Side-chain substitutions in a minibinder against a CHASE3 domain-containing protein

The target is a CHASE3 domain-containing protein from Flavobacterium, possibly just one domain of it. Its site is a largely helical surface that mixes hydrophobic and polar side chains, and the binder is a 94-residue miniprotein. Structures and binding effects here are a model's predictions, presumably reasonable but not measured.

Target sequence: MKLSNQILLAFTLIILLSVADSYTNYLLSKKVQLNSLFLARSEEIIRNSNKTHKAIIEMQSAFRGYLLTDDKAFLNSYFKGLKNVPELIKEQQLRIGTHNKQRIILDSIRNMHNNWLEYSAQIIYSREKVPGSYKNLFENSLKKTRR

Starting binder: SEEIEKKADKVIEKLKKYIPEDKEDDLEEIVEAGAEALVEAKEELEGASEEKLEEKLEIVKQLALIQLYIQFPDVDFDLMEESLEEIKNLVKNQ

Computed backbone of the complex, before any changes:
């Protein structure tokens, strides 16, 4: 039994344990990183949902205020939402992706919002008697949210 | 999943009291789609951390809540949120 073989075996075992430890630490670090990315993406989706909800609330509240008062100043938030809501929905579609029930719900939100836009736009158009200035804004908003 | 369906039906019956009769089918569709999306999210995250599950279920709840607000803007928002929260928590704890 050679002493050099016993020394070689001991070093080989130490090297193998070190490699196993390093590999285990690498795998754990990778798992933590992937979990952090998942949570960061989920928080972005939640934040966008809150922004979208707020924008829709502000549009509908502005429209109701306009109906009650005939004061065009109430429509500032409405026209801001015409631009912003389609952008927020499109960004959310990219984040959520396709082929899941969350996307089906999001597409339904888009369709329901567009139906409300057509309704509210016709009322604003009829009351203001200056249809050209509003028509382009509504058509651009509907074009951005379709599909 | 029978327990989730019963909860969704209870939520629908509770909210129907504040909804015009001709829109009750729309309410059912929204609540049922929300419940199905919650179950799907739970199944996709089987074995995930509680934090990841809560975040994903919260996304679904918020999307369903937006649908309810657009369709039923005159219904108490806190009532709608509480009702969807009940379904979310039942799914989470299954």

At the outset, the binder's third helix lies across the target's Leu39, Ile46, His53, Ile109 and Met112, while its second helix meets the target's Lys101. Each mutant is compared with the parent, the best design so far.

The first mutant, Glu36Tyr with Ile66Tyr, is predicted to bind more weakly. The binder's Glu36 loses its salt bridge to the target's Lys101. Ile66, in the third helix, fits against the target's Ser49, His53 and Ile109, whereas Tyr66 meets Leu117 and Ala121 in a shifted pose. The ring may be too bulky for the original spot.

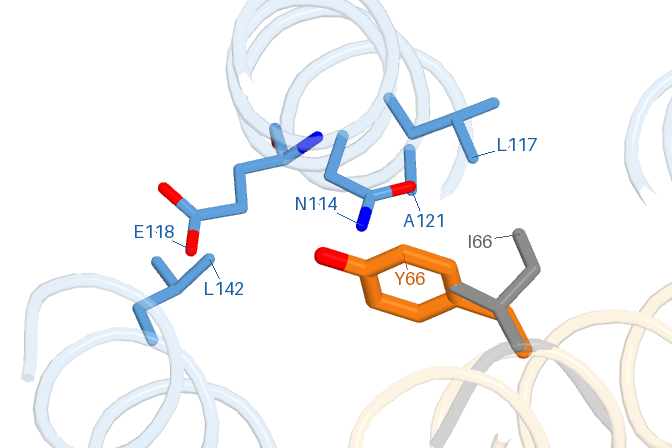
Ile66Tyr near the target's Leu117 and Ala121, with the old binder laid onto the new pose (old side chain gray, new orange, target residues blue). In every panel, a dashed line is a polar contact in that particular model; the text goes by what most predictions agree on, which may be fewer bonds.

Ala37Thr with Ile66Phe is also expected to hurt. The binder's Ala37 touches the target's Lys101 in the parent, but the mutant cannot be placed reliably, so no new contacts are available to explain the result.

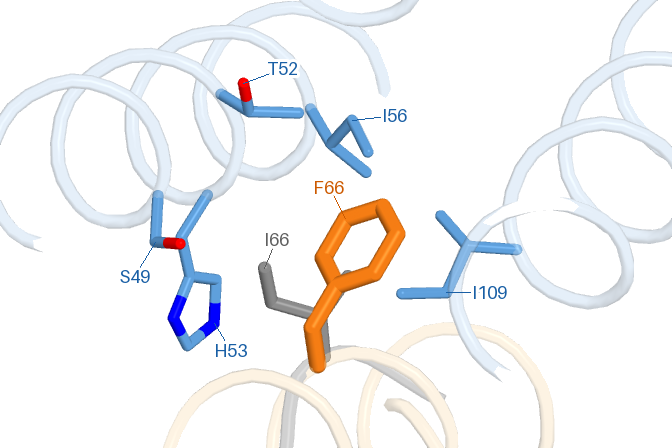
Ile66Phe laid onto the earlier pose, beside the target's Ser49, His53 and Ile109.

With Ala37Tyr and Tyr69Thr, the modelled interaction gets much stronger. The pose shifts, and the binder's Tyr37 reaches the target's Ile105. Tyr69 lay against the target's Ile56 and Ile57; the smaller Thr69 keeps Ile57 and hydrogen-bonds to His53. The binder's Glu40 also gains a salt bridge to the target's Lys101. Either substitution could be responsible, and both pass into the new parent.

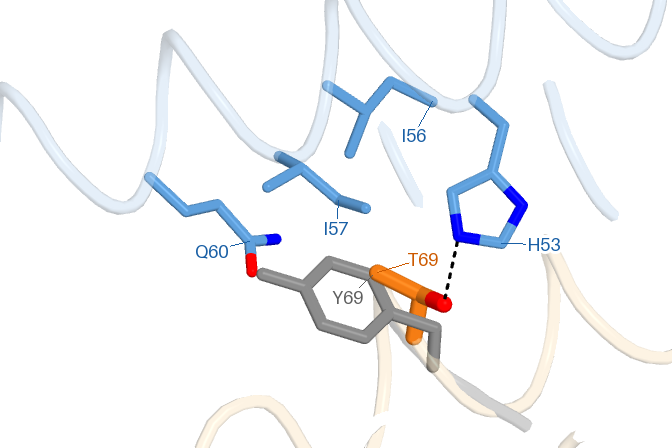
Tyr69Thr with the target's His53, Ile56 and Ile57.

Ile59Glu with Leu65Thr is predicted to bind far more weakly. In the parent, Ile59 nestles among the target's Ser42, Ile45, Ile46 and Gln102, and Leu65 rests on its His53. The mutant docks differently, pairing Glu59 with the target's Lys72. Burying a charge against two isoleucines is probably costly.

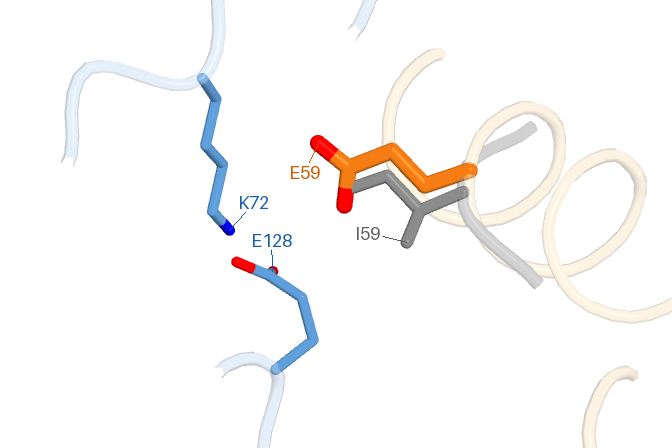
Ile59Glu near the target's Lys72 and Glu128, with the old binder laid onto the new pose.

Glu58Gly with Ile66Asn is expected to hurt badly. Gly58 gives up the contact with the target's Ile46, and in a different pose Asn66 hydrogen-bonds to the target's Tyr78. Glycine tends to destabilize helices, and asparagine is a poor replacement for a hydrophobic contact, so both may contribute.

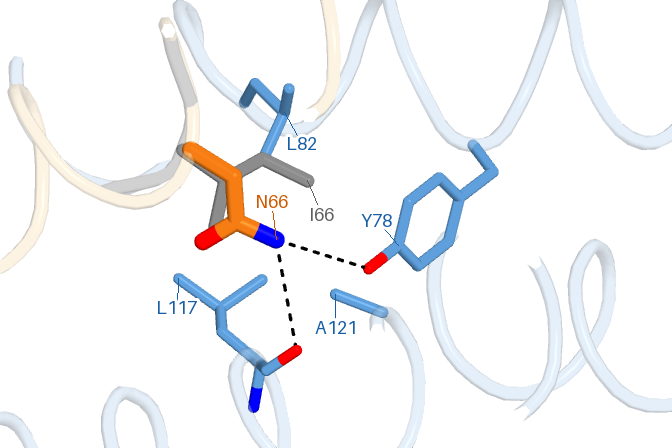
Ile66Asn near the target's Tyr78 and Leu82, with the old binder laid onto the new pose.

Tyr37Arg with Glu55Leu makes the modelled interaction weaker. Arg37 still touches the target's Ile105, while Leu55 keeps the target's Leu39 and Ser42 and removes a like charge near its Glu43. The contacts do not explain the loss, though arginine may cover Ile105 less well than a ring does.

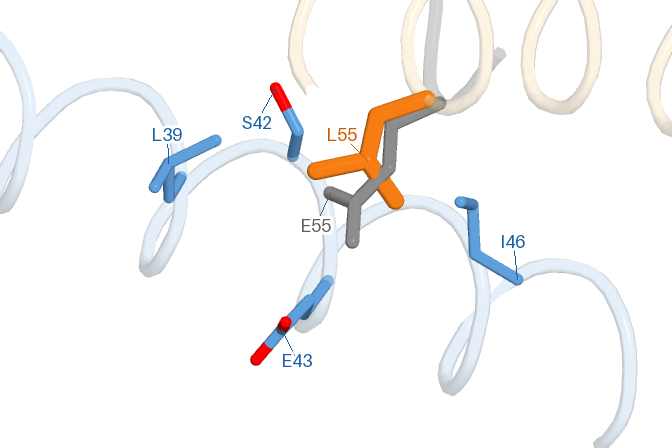
Glu55Leu with the target's Leu39, Ser42 and Glu43.

The mutant carrying Leu63Trp and Leu65Tyr is predicted to bind much more weakly. The parent's Leu63 sits against the target's Ile105 and Ile109, and Leu65 against its His53. No dependable pose emerges with the two rings, suggesting that at least one is too large.

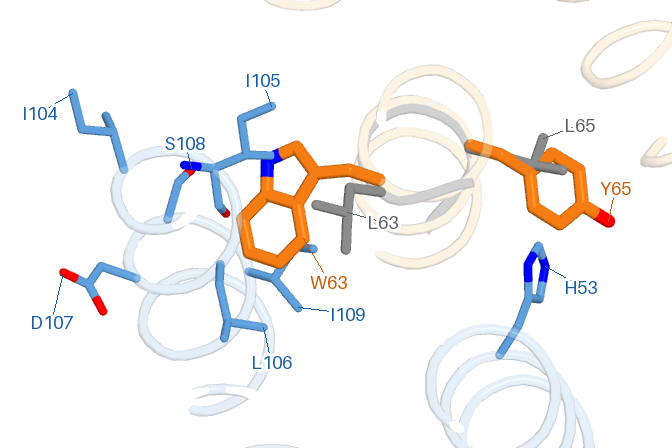
Leu63Trp and Leu65Tyr laid onto the earlier pose, near the target's His53, Ile105 and Ile109.

For Glu40Tyr with Lys56Gly, the modelled interaction gets far weaker. Glu40's salt bridge to the target's Lys101 disappears, as do Lys56's slight contacts with the target's Phe38, Asn100 and Gln102. Neither new residue engages the target steadily. The lost charge pair and a glycine within the third helix are both plausible causes.

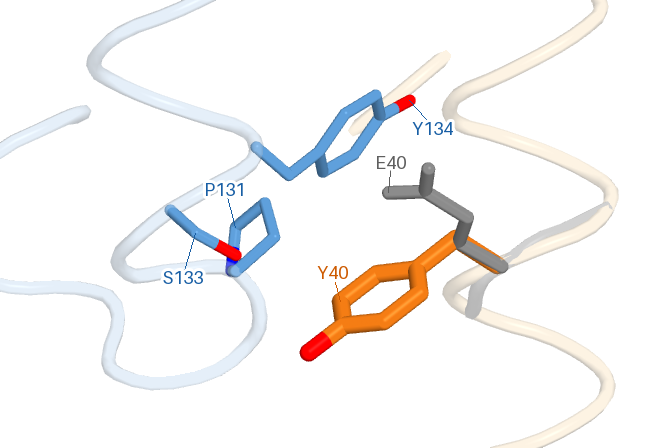
Glu40Tyr near the target's Pro131, Ser133 and Tyr134, with the old binder laid onto the new pose.

Glu13Lys with Ser83Gln is expected to hurt. These positions, in the binder's first and fourth helices, make no lasting contact with the target before or after, so the interface offers no explanation.

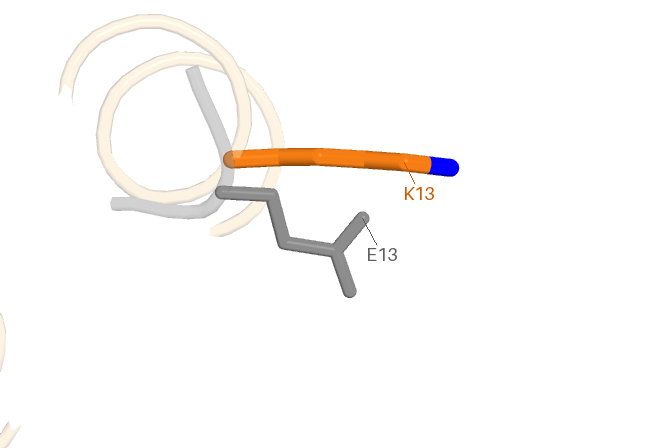
Glu13Lys, with no target residue close enough to draw.

Glu55Asp with Asp74Met is predicted to bind more weakly. The shorter Asp55 trades the target's Leu39 for Ile46 but leaves a negative charge near its Glu43. In a binder loop, Met74 forfeits the salt bridge to the target's Arg64. A charge pair thus goes while the likely repulsion stays.

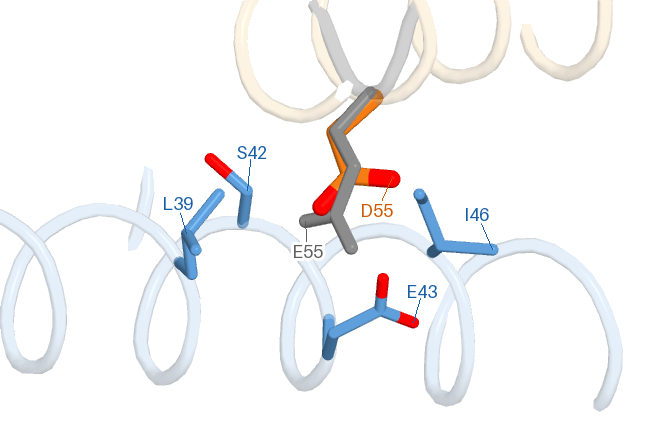
Glu55Asp with the target's Leu39, Ser42, Glu43 and Ile46.

Leu45Val with Ile66Val weakens the modelled interaction greatly. The binder's Leu45 only grazed the target's Phe38, and Val45 has no steady partner. Val66 moves to the target's Leu82 as the pose shifts, and the binder's Leu65 and Thr69 both leave the target's His53. Valine may be too short to fill isoleucine's place.

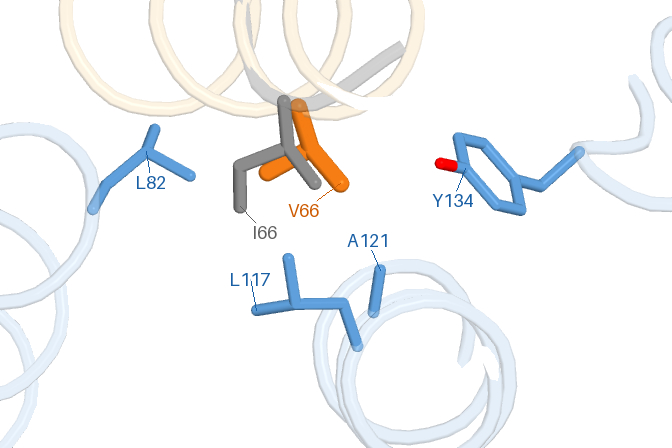
Ile66Val near the target's Leu82, with the old binder laid onto the new pose.

Tyr37Val with Ile66Leu is expected to hurt considerably. Val37 touches the target's Lys101 and Ile105. Leu66 keeps the target's His53 and Ile109 but swaps Ser49 for Thr52, and Thr69 loses its hydrogen bond to that histidine. Different branching may disturb the fit, although losing the ring at 37 could matter too.

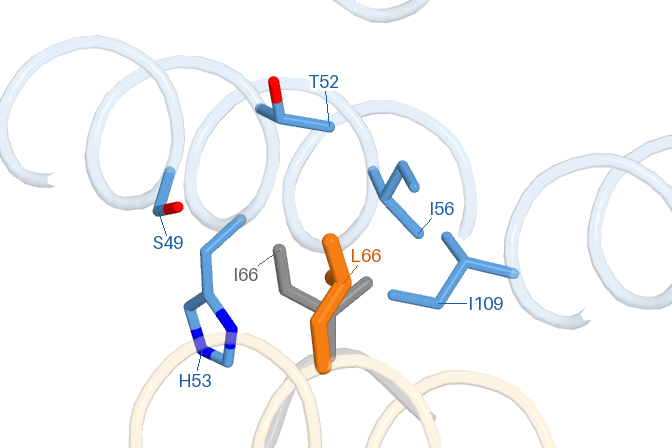
Ile66Leu with the target's Ser49, Thr52, His53 and Ile109.

Val60Tyr with Gln71Lys is predicted to bind more tightly. Val60 touched only the target's Gln102, whereas Tyr60 also covers Ile105. Lys71 lies against the target's Met112, as glutamine did, and the binder's Tyr37 and Leu63 gain contacts with the target's Lys101 and Gln102, respectively. Fuller packing is a plausible reason, though the substitutions are not tested separately. This mutant becomes the parent.

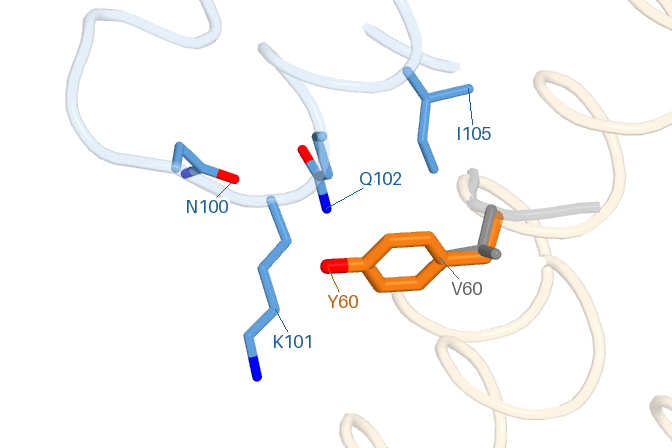
Val60Tyr with the target's Lys101, Gln102 and Ile105.

Glu51Tyr with Glu55Met leaves the modelled interaction about the same. Tyr51 loses glutamate's contact with the target's Leu39, while Met55 adds the target's Ile46 and removes the like charge beside its Glu43. Gain and loss may cancel, and the parent is kept.

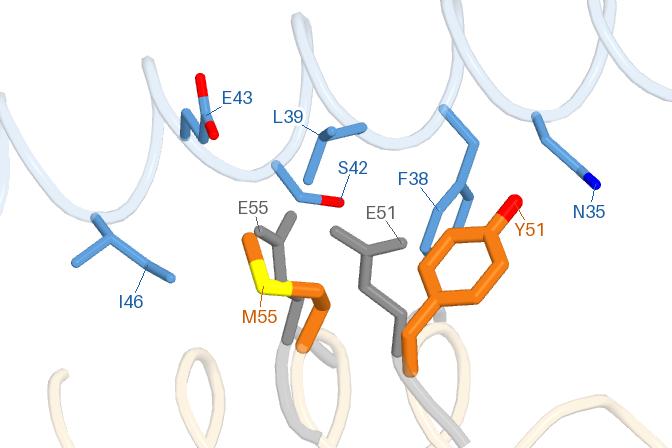
Glu55Met and Glu51Tyr with the target's Leu39, Ser42, Glu43 and Ile46.

Ile59Thr with Lys71Met is predicted to bind far more weakly. The binder docks differently: Thr59 leaves the target's Ile45 and Ile46 for Glu128, and Met71 meets the target's Ser141 instead of Met112. As with glutamate, a polar residue at 59 accompanies a changed pose, suggesting a need for hydrophobic packing there.

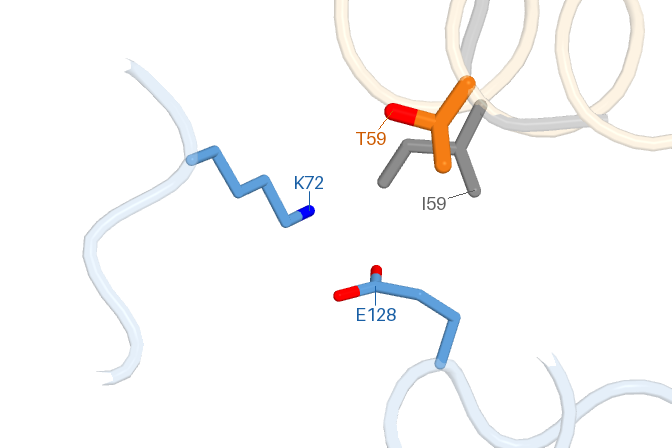
Ile59Thr near the target's Glu128, with the old binder laid onto the new pose.

Glu58Arg with Asp74Val is expected to make little difference. Arg58 stays against the target's Ile46 and adds a salt bridge to its Glu43, while Val74 loses the one to its Arg64. One charge pair may offset the other, and neither substitution is retained.

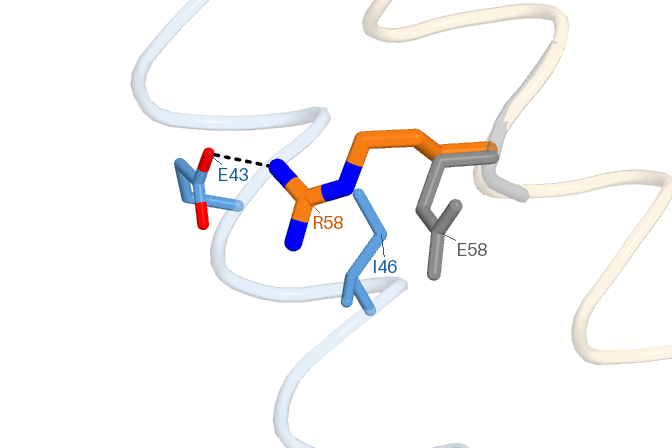
Glu58Arg with the target's Glu43 and Ile46.

The best design overall carries Ala37Tyr, Val60Tyr, Tyr69Thr and Gln71Lys. It has a confidently modelled interface and is predicted to bind much more tightly than the starting binder.

Final binder: SEEIEKKADKVIEKLKKYIPEDKEDDLEEIVEAGAEYLVEAKEELEGASEEKLEEKLEIYKQLALIQLTIKFPDVDFDLMEESLEEIKNLVKNQ

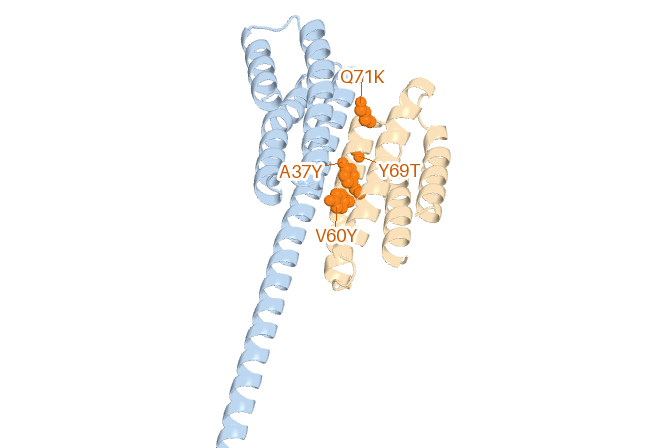
The final complex, with the target pale blue, the binder pale orange and the changed side chains as orange spheres.

Because substitutions come in pairs, lessons about single positions are inferences. The predictions favor an aliphatic core on the binder's third helix: Ile59 against the target's Ile45 and Ile46, Leu63 against its Ile105 and Ile109, and Ile66 between its Ser49, His53 and Ile109. Around this core, they favor tyrosines at 37 and 60 over the target's Ile105, a small hydrogen-bonding residue at 69 beside its His53, and an acidic residue at 40 facing its Lys101. Binder positions 55, 58 and 74 appear more negotiable.

The predictions argue against polar residues at 59, large rings at 63 and 65 together, and glycine in the third helix. Above all, they favor keeping isoleucine at 66, since every mutant that replaces it, even with leucine or valine, is expected to bind more weakly.